User: A helix-borne tryptophan marks this site on the antibiotic biosynthesis monooxygenase from Brevundimonas sp. How does the starting nanobody meet it?

Target: MYGLITRLTANPGQREALTELLVGGLAYRPGCLSYIVALDPQTHDGLWVTEVWMDEAAHKASLAMPETKSFTTRGWPMIATMHDTVVTQPVGGLGLD

Starting binder: QVQLQESGGGLVQPGGSLRLSCAASGRTSSYANYSWFRQAPGKEREFVATAVQLWDNTFYADSVQGRFTVSRDNAKNTVYLQMNSLKPEDTAVYYCAIDGSSYSDESYKYWGQGTQVTVSS

Modelled complex:
Amino acid sequence: MYGLITRLTANPGQREALTELLVGGLAYRPGCLSYIVALDPQTHDGLWVTEVWMDEAAHKASLAMPETKSFTTRGWPMIATMHDTVVTQPVGGLGLD
Amino acid sequence: QVQLQESGGGLVQPGGSLRLSCAASGRTSSYANYSWFRQAPGKEREFVATAVQLWDNTFYADSVQGRFTVSRDNAKNTVYLQMNSLKPEDTAVYYCAIDGSSYSDESYKYWGQGTQVTVSS
């Protein structure tokens, strides 16, 4: 499995819209095993995206989908900062088997 | 610590083309974002283009959309800006920046020293 953890800071007043876009547009892609968007309770505009993919190739293939490009194009203007993305190697968990 | 070095600036006639390069050295994330900004004399520094690795997507300021193309060579840790159909209003010092993700220059941690582009007949 191939894991990605990303912290985002939305533009002021846009965190809810960004969350809806990410969940509605990016969560249901082939080869995606988990896609969780969580608000950061320590900030007004922070959020986390935790992704688990079957493998890195499945993640890369998803980026080539026209729907993925459409949603990322709409999402980018809502983001003040896309912080460092952490790559992980998920080994399992409730909801992944 | 990251060091950035821009190159490829120069003098070009309107309608001409230039290709800028930004070589990064030091420790970078495989998902780091690279962006180009520019600053014309007497103006604030403005966003030009970004390559977002996590989404394999590129984004451009309206003023350069369709004329400029940003690309990345991960093996060389280098980002490029291909500038076509250049206009006098594109005259500026062009800066490469890394480790941020917004249209705002305040989000970027590391900056190059800039390369001058002059578009004049």

Advisor: The structures are modelled, so every binding effect is a prediction rather than a measurement. Numbering is sequential along each chain, not by an antibody scheme. That tryptophan, target Trp76, is surrounded by the binder's Thr50, Val52, Trp55 and Phe59 from CDR2 and Tyr103 from CDR3. CDR1 reaches the target's strands.

User: In the first trial, does p.Tyr31Phe/p.Val52Leu/p.Tyr103Phe enhance binding?

Advisor: No, predicted binding falls sharply. In the parent sequence, the best design so far, binder Tyr31 hydrogen-bonds to target Tyr2, which phenylalanine cannot do. The other mutations alter side chains beside target Trp76. No reliable pose emerges, so the cause stays open.

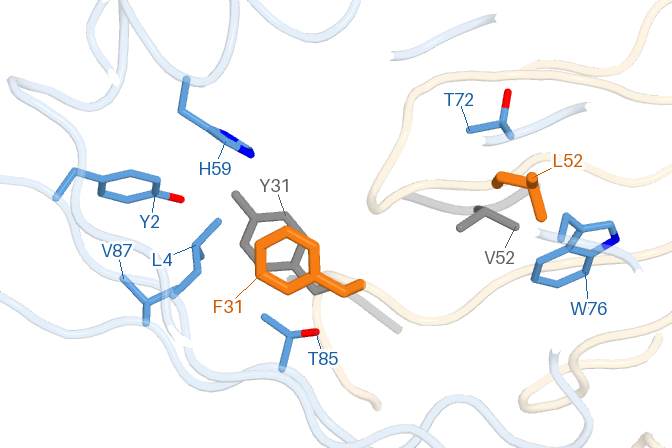
Mutations p.Tyr31Phe/p.Val52Leu, with old side chains gray, new ones orange and target residues, including Tyr2 and Trp76, blue. Here and below, any dashes link polar atoms that lie close in one sampled model; the text follows the consensus of the predictions, so the two can differ.

User: What is the expected outcome of p.Asn33Val/p.Leu54His/p.Asp56Tyr?

Advisor: Binding is expected to be severely impaired. The binder gives up Leu54, which lies against target Thr6 and Met82, and Asp56, which forms a salt bridge with target Lys69. Its Asn33 has only marginal contacts. The variant cannot be placed confidently.

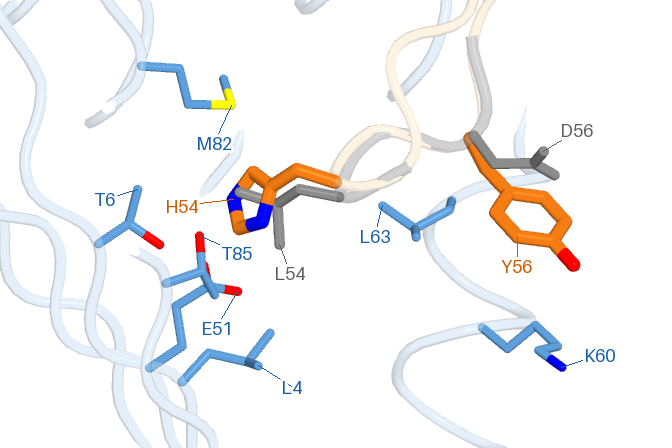
Mutations p.Leu54His/p.Asp56Tyr with target Thr6, Leu63 and Met82.

User: Would p.Ser101Ala/p.Tyr103Arg bind less well than the parent sequence?

Advisor: No, it is predicted to bind far better and becomes the parent sequence. Binder Ala101 meets target Trp76 and pairs backbones with target Met82, replacing serine's hydrogen bond there. Binder Arg103 rests on Trp76 as tyrosine does, but also hydrogen-bonds to the target backbone at Trp76 and Ile79. Arginine suits exposed carbonyls, though either mutation could drive the gain.

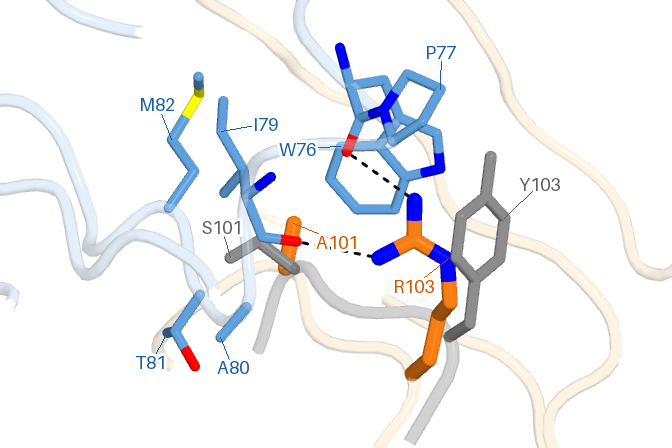
Mutations p.Ser101Ala/p.Tyr103Arg with target Trp76, Ile79 and Met82.

User: Does p.Ala32Ser/p.Asp99Lys bind more tightly?

Advisor: No, much less tightly in the model. Binder Ser32 gains a hydrogen bond to target Asp84, and Lys99 removes a negative charge near that aspartate while scarcely reaching it. Both look helpful, so the contacts do not explain the loss.

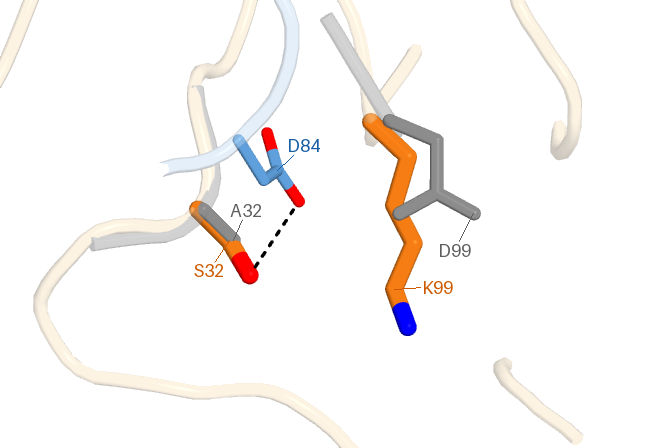
Mutations p.Ala32Ser/p.Asp99Lys with target Asp84.

User: Characterise the outcome of p.Asn57Arg/p.Ser107Tyr.

Advisor: Predicted binding improves, and both mutations carry forward. Binder Arg57 keeps asparagine's hydrogen bonds to target Thr72 and Thr73 and reaches the backbone of target Lys69, where binder Asp56 loses its bond. Binder Tyr107, like serine, only grazes target Thr81. Arginine's reach along the helix may help, but is not tested alone.

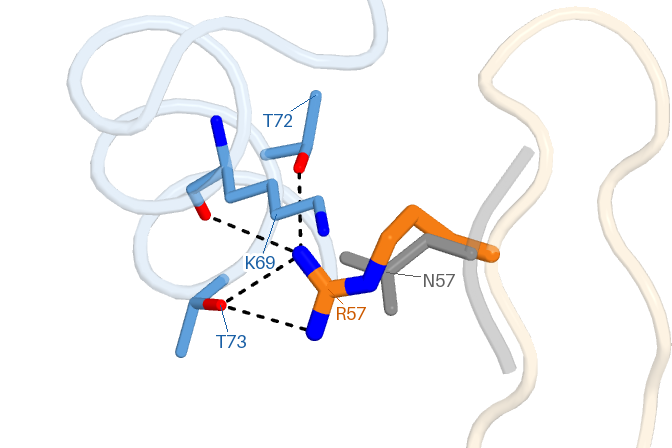
Mutation p.Asn57Arg with target Lys69, Thr72 and Thr73.

User: Where does p.Tyr31Arg/p.Trp55Leu/p.Phe59Met land?

Advisor: Far below the parent sequence in predicted binding, with no dependable pose. The binder loses aromatic rings across the site: Tyr31 against target Tyr2 and Leu4, Trp55 against target Leu26, Ile79 and Met82, and Phe59 against target Trp76. Their contributions cannot be separated.

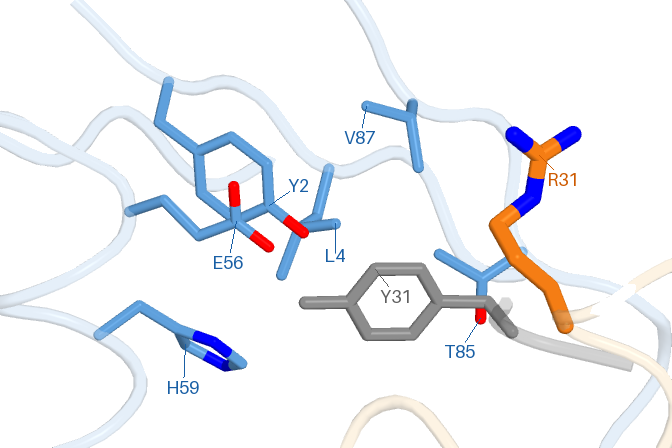
Mutation p.Tyr31Arg with target Tyr2, Leu4 and Val87.

User: Does p.Tyr31His/p.Arg103Gly enhance binding?

Advisor: No, it greatly reduces computed binding. Binder His31 still touches target Thr85 and Val87 but loses Tyr2 and Leu4. Binder Gly103 hardly meets target Trp76 and loses arginine's hydrogen bonds to the target backbone. Both loops plausibly lose support.

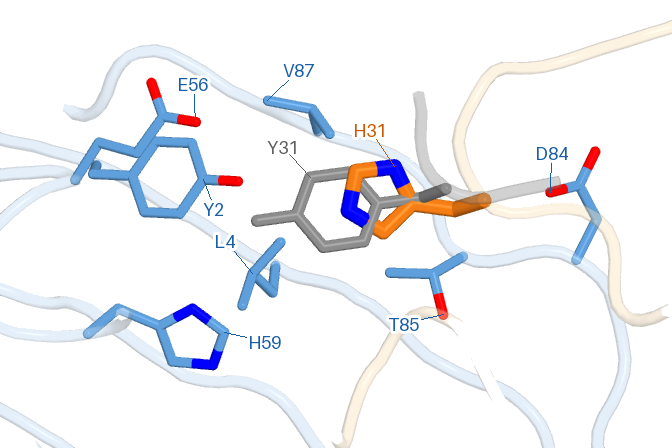
Mutation p.Tyr31His with target Tyr2, Thr85 and Val87.

User: What is expected of p.Tyr31Phe/p.Leu54Phe/p.Phe59Asn?

Advisor: Binding is expected to be heavily impaired. Binder Phe31 holds no lasting contact, and Asn59 only brushes target Trp76. Binder Phe54 loses leucine's packing against target Leu4, Thr6 and Met82, so a larger hydrophobic residue need not pack better.

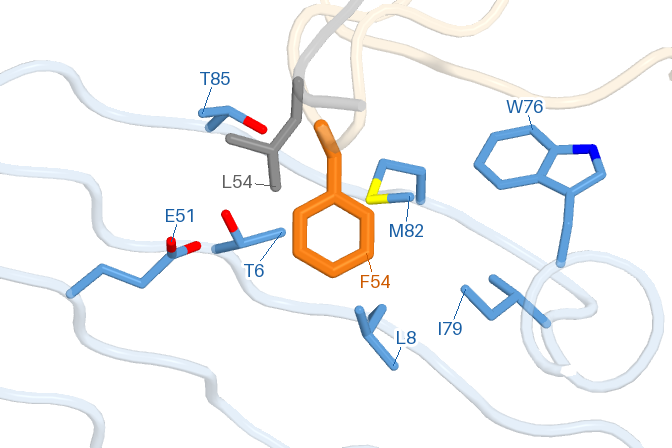
Mutation p.Leu54Phe with target Thr6, Met82 and Thr85.

User: Would p.Trp55Tyr/p.Gly100Tyr bind less well?

Advisor: Yes, less well by prediction. Binder Tyr55 keeps most of tryptophan's neighbours, exchanging target Ile79 for Phe71. Binder Tyr100 leans on target His83 but lacks glycine's backbone bond to target Asp84. Binder Ser102 and Arg103 also lose hydrogen bonds, suggesting that CDR3 shifts.

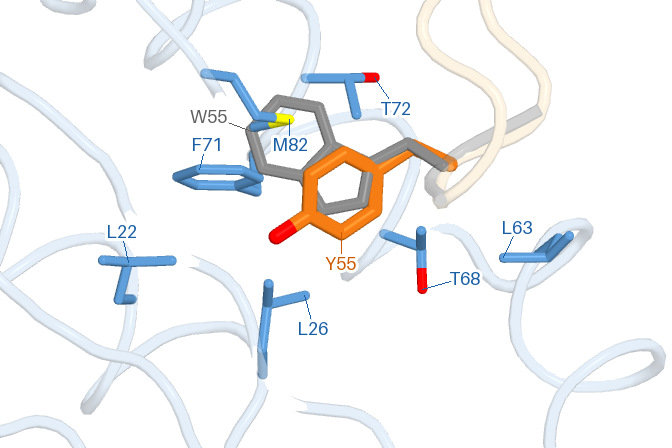
Mutation p.Trp55Tyr with target Leu26, Phe71 and Met82.

User: Does p.Val52Leu/p.Leu54Val/p.Arg57His bind more tightly?

Advisor: No, modelled binding is weaker. Binder Leu52 keeps valine's partners, but the shorter Val54 loses target Leu4 and Thr6. Binder His57 keeps the hydrogen bond to target Thr72 and loses those to Lys69 and Thr73. Reduced reach may outweigh the contacts gained nearby.

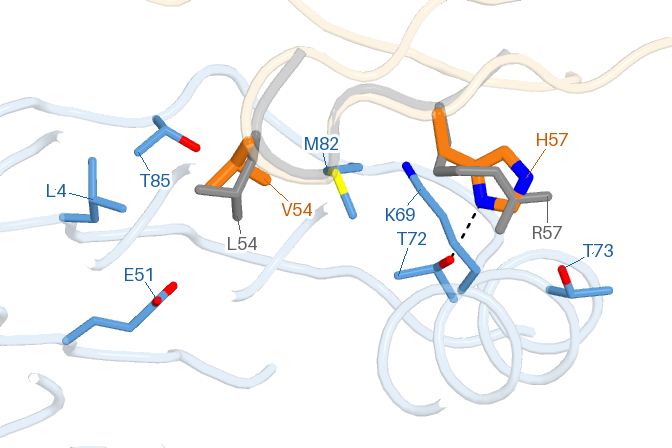
Mutations p.Leu54Val/p.Arg57His with target Leu4, Lys69, Thr72 and Thr73.

User: Characterise p.Phe59Leu/p.Arg103Gln/p.Tyr107Ser.

Advisor: Predicted binding is greatly impaired. Binder Phe59 and Arg103 both cover target Trp76 in the parent sequence, while Tyr107 has little contact. Disturbing that cover is a plausible cause, but the variant's pose is too uncertain to tell.

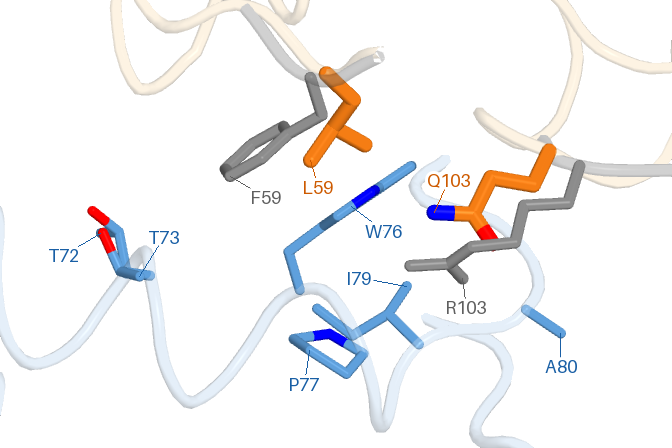
Mutations p.Phe59Leu/p.Arg103Gln laid onto the parent sequence's pose, with target Trp76, Ile79 and Ala80.

User: Where does p.Ala32Ser/p.Gln53Trp/p.Ser104Asn land?

Advisor: Above the parent sequence in predicted binding, and it takes over that role. Binder Gln53 has no stable contact, whereas Trp53 covers target Leu4, Thr85 and Val87, as binder Tyr31 releases target Tyr2 and Leu4. Binder Ser32 and Asn104 make little or no contact. The indole on this largely nonpolar patch is the likeliest reason, though this trial does not isolate it.

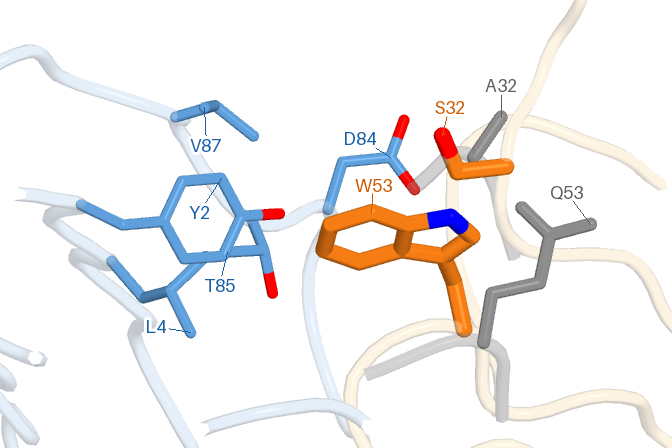
Mutations p.Ala32Ser/p.Gln53Trp with target Leu4, Asp84, Thr85 and Val87.

User: Does p.Trp53Gln/p.Arg103Tyr enhance binding?

Advisor: No, it reduces predicted binding. Binder Gln53 leaves the patch that tryptophan covers. Binder Tyr103 hydrogen-bonds to target Asn11 but gives up arginine's hold on target Trp76, Pro77 and Ile79. Either reversion could be responsible.

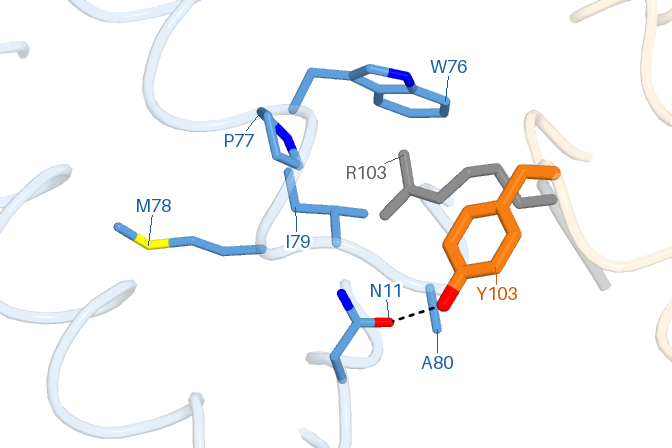
Mutation p.Arg103Tyr with target Asn11, Trp76 and Ile79.

User: Report the expected outcome of p.Leu54Arg/p.Tyr107Phe.

Advisor: Impaired binding is expected. Binder Arg54 gains a salt bridge to target Glu51 and a hydrogen bond to His59, but loses target Thr6 and Met82 and nears the target's positive Arg29. Binder Phe107 lacks the hydrogen bond that tyrosine now makes to target His83. The new polar contacts apparently fail to compensate.

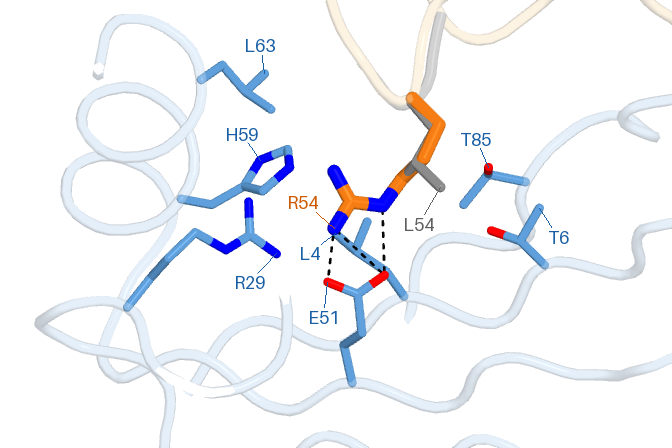
Mutation p.Leu54Arg with target Arg29, Glu51 and His59.

User: Would p.Leu54Gly/p.Phe59Met bind less well?

Advisor: Yes, according to the prediction. Binder Gly54 has no side chain to fill leucine's place against target Leu4, Thr6 and Met82. Binder Met59 keeps target Trp76 but loses Thr72. Thinner packing across CDR2 probably accounts for the decline.

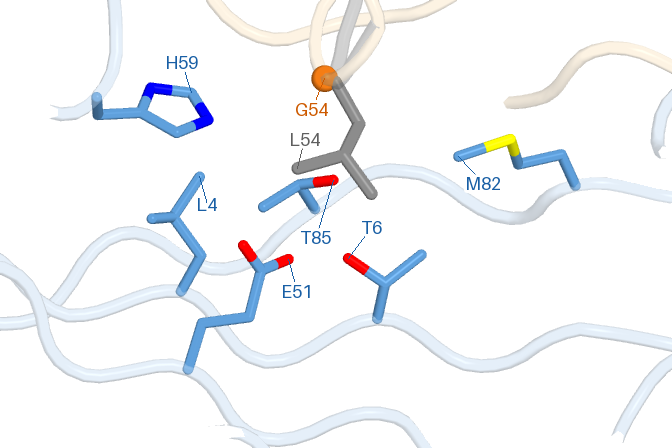
Mutation p.Leu54Gly with target Leu4, Thr6 and Met82.

User: Does p.Arg57Asn/p.Ala101Gly/p.Tyr107Asp bind more tightly?

Advisor: No, it is computed to bind far less tightly. Binder Asn57 bonds only to target Thr72. Binder Gly101 keeps its backbone pairing but lacks the methyl against target Trp76. Binder Asp107 hydrogen-bonds to target Thr81 but leaves His83. These losses may add up.

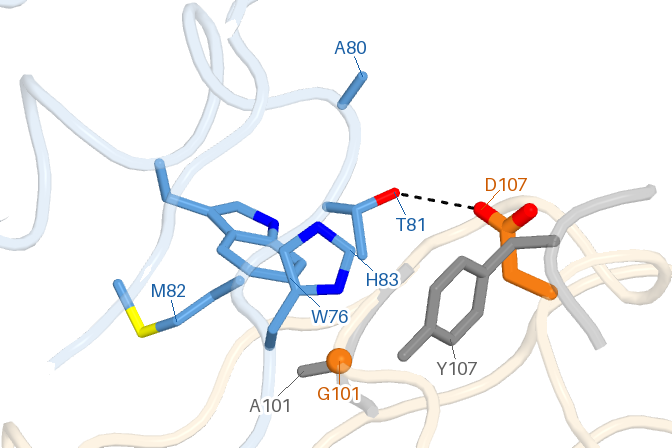
Mutations p.Ala101Gly/p.Tyr107Asp with target Trp76, Thr81 and His83.

User: Characterise the outcome of p.Thr50Ile/p.Arg57Asp.

Advisor: Modelled binding is impaired. Binder Ile50 touches target Trp76 as threonine does. Binder Asp57 forms a salt bridge with target Lys69 but loses arginine's hydrogen bonds along the helix. Pairing with a flexible lysine may be worth less than that network.

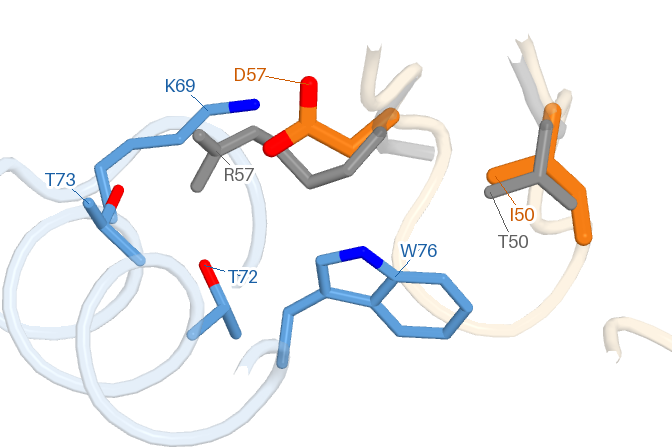
Mutations p.Thr50Ile/p.Arg57Asp with target Lys69, Thr72 and Trp76.

User: Where does p.Leu54Ser/p.Arg57Tyr land?

Advisor: Below the parent sequence in predicted binding. Binder Ser54 trades leucine's packing for hydrogen bonds to target His59 and Thr85. Binder Tyr57 trades arginine's hydrogen bonds for packing against target Thr72, Thr73 and Trp76. Either exchange may mismatch the local surface.

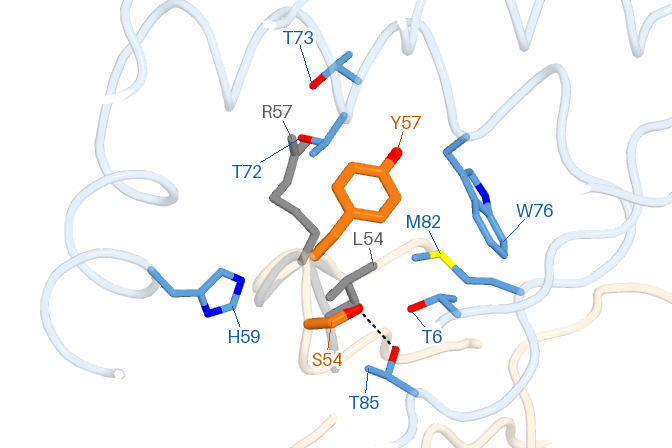
Mutations p.Leu54Ser/p.Arg57Tyr with target His59, Thr72, Thr73 and Thr85.

User: Which design is best overall?

Advisor: The one carrying p.Ala32Ser/p.Gln53Trp/p.Asn57Arg/p.Ser101Ala/p.Tyr103Arg/p.Ser104Asn/p.Ser107Tyr. It is predicted to bind far better than the start, with a confidently modelled interface.

Final binder: QVQLQESGGGLVQPGGSLRLSCAASGRTSSYSNYSWFRQAPGKEREFVATAVWLWDRTFYADSVQGRFTVSRDNAKNTVYLQMNSLKPEDTAVYYCAIDGASRNDEYYKYWGQGTQVTVSS

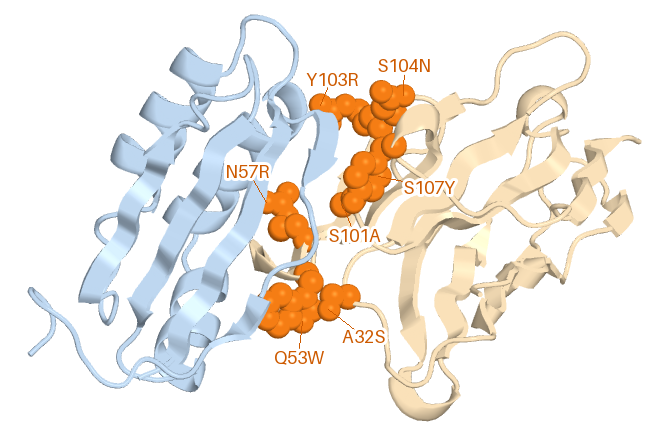
The final complex, with the target pale blue, the binder pale orange and side chains that differ from the start as orange spheres.

User: What does this target want from a binder?

Advisor: The predictions favor enclosing target Trp76 and Met82, chiefly with CDR2 and CDR3. Because the mutations come in groups, each positional preference is an inference.

In the binder's CDR2, they favor a large aromatic at 53 over target Leu4, Thr85 and Val87, leucine at 54 against the strands, and the rings of Trp55 and Phe59. Position 57 suits a long hydrogen-bond donor, arginine, facing target Lys69, Thr72 and Thr73.

In CDR3, they favor small Gly100 and Ala101, whose backbones bond to target Asp84 and Met82. Binder Arg103 supplies both packing and hydrogen bonds around target Trp76, and binder Tyr107 offers a ring and hydroxyl to target His83.

They disfavor shrinking or enlarging binder Leu54 or making it polar, replacing Arg57 or Arg103, and stripping interface aromatics. Every variant that replaces binder Tyr31 also fares much worse, though all lack Trp53. Avoid giving up established packing or hydrogen-bond networks merely to gain a salt bridge.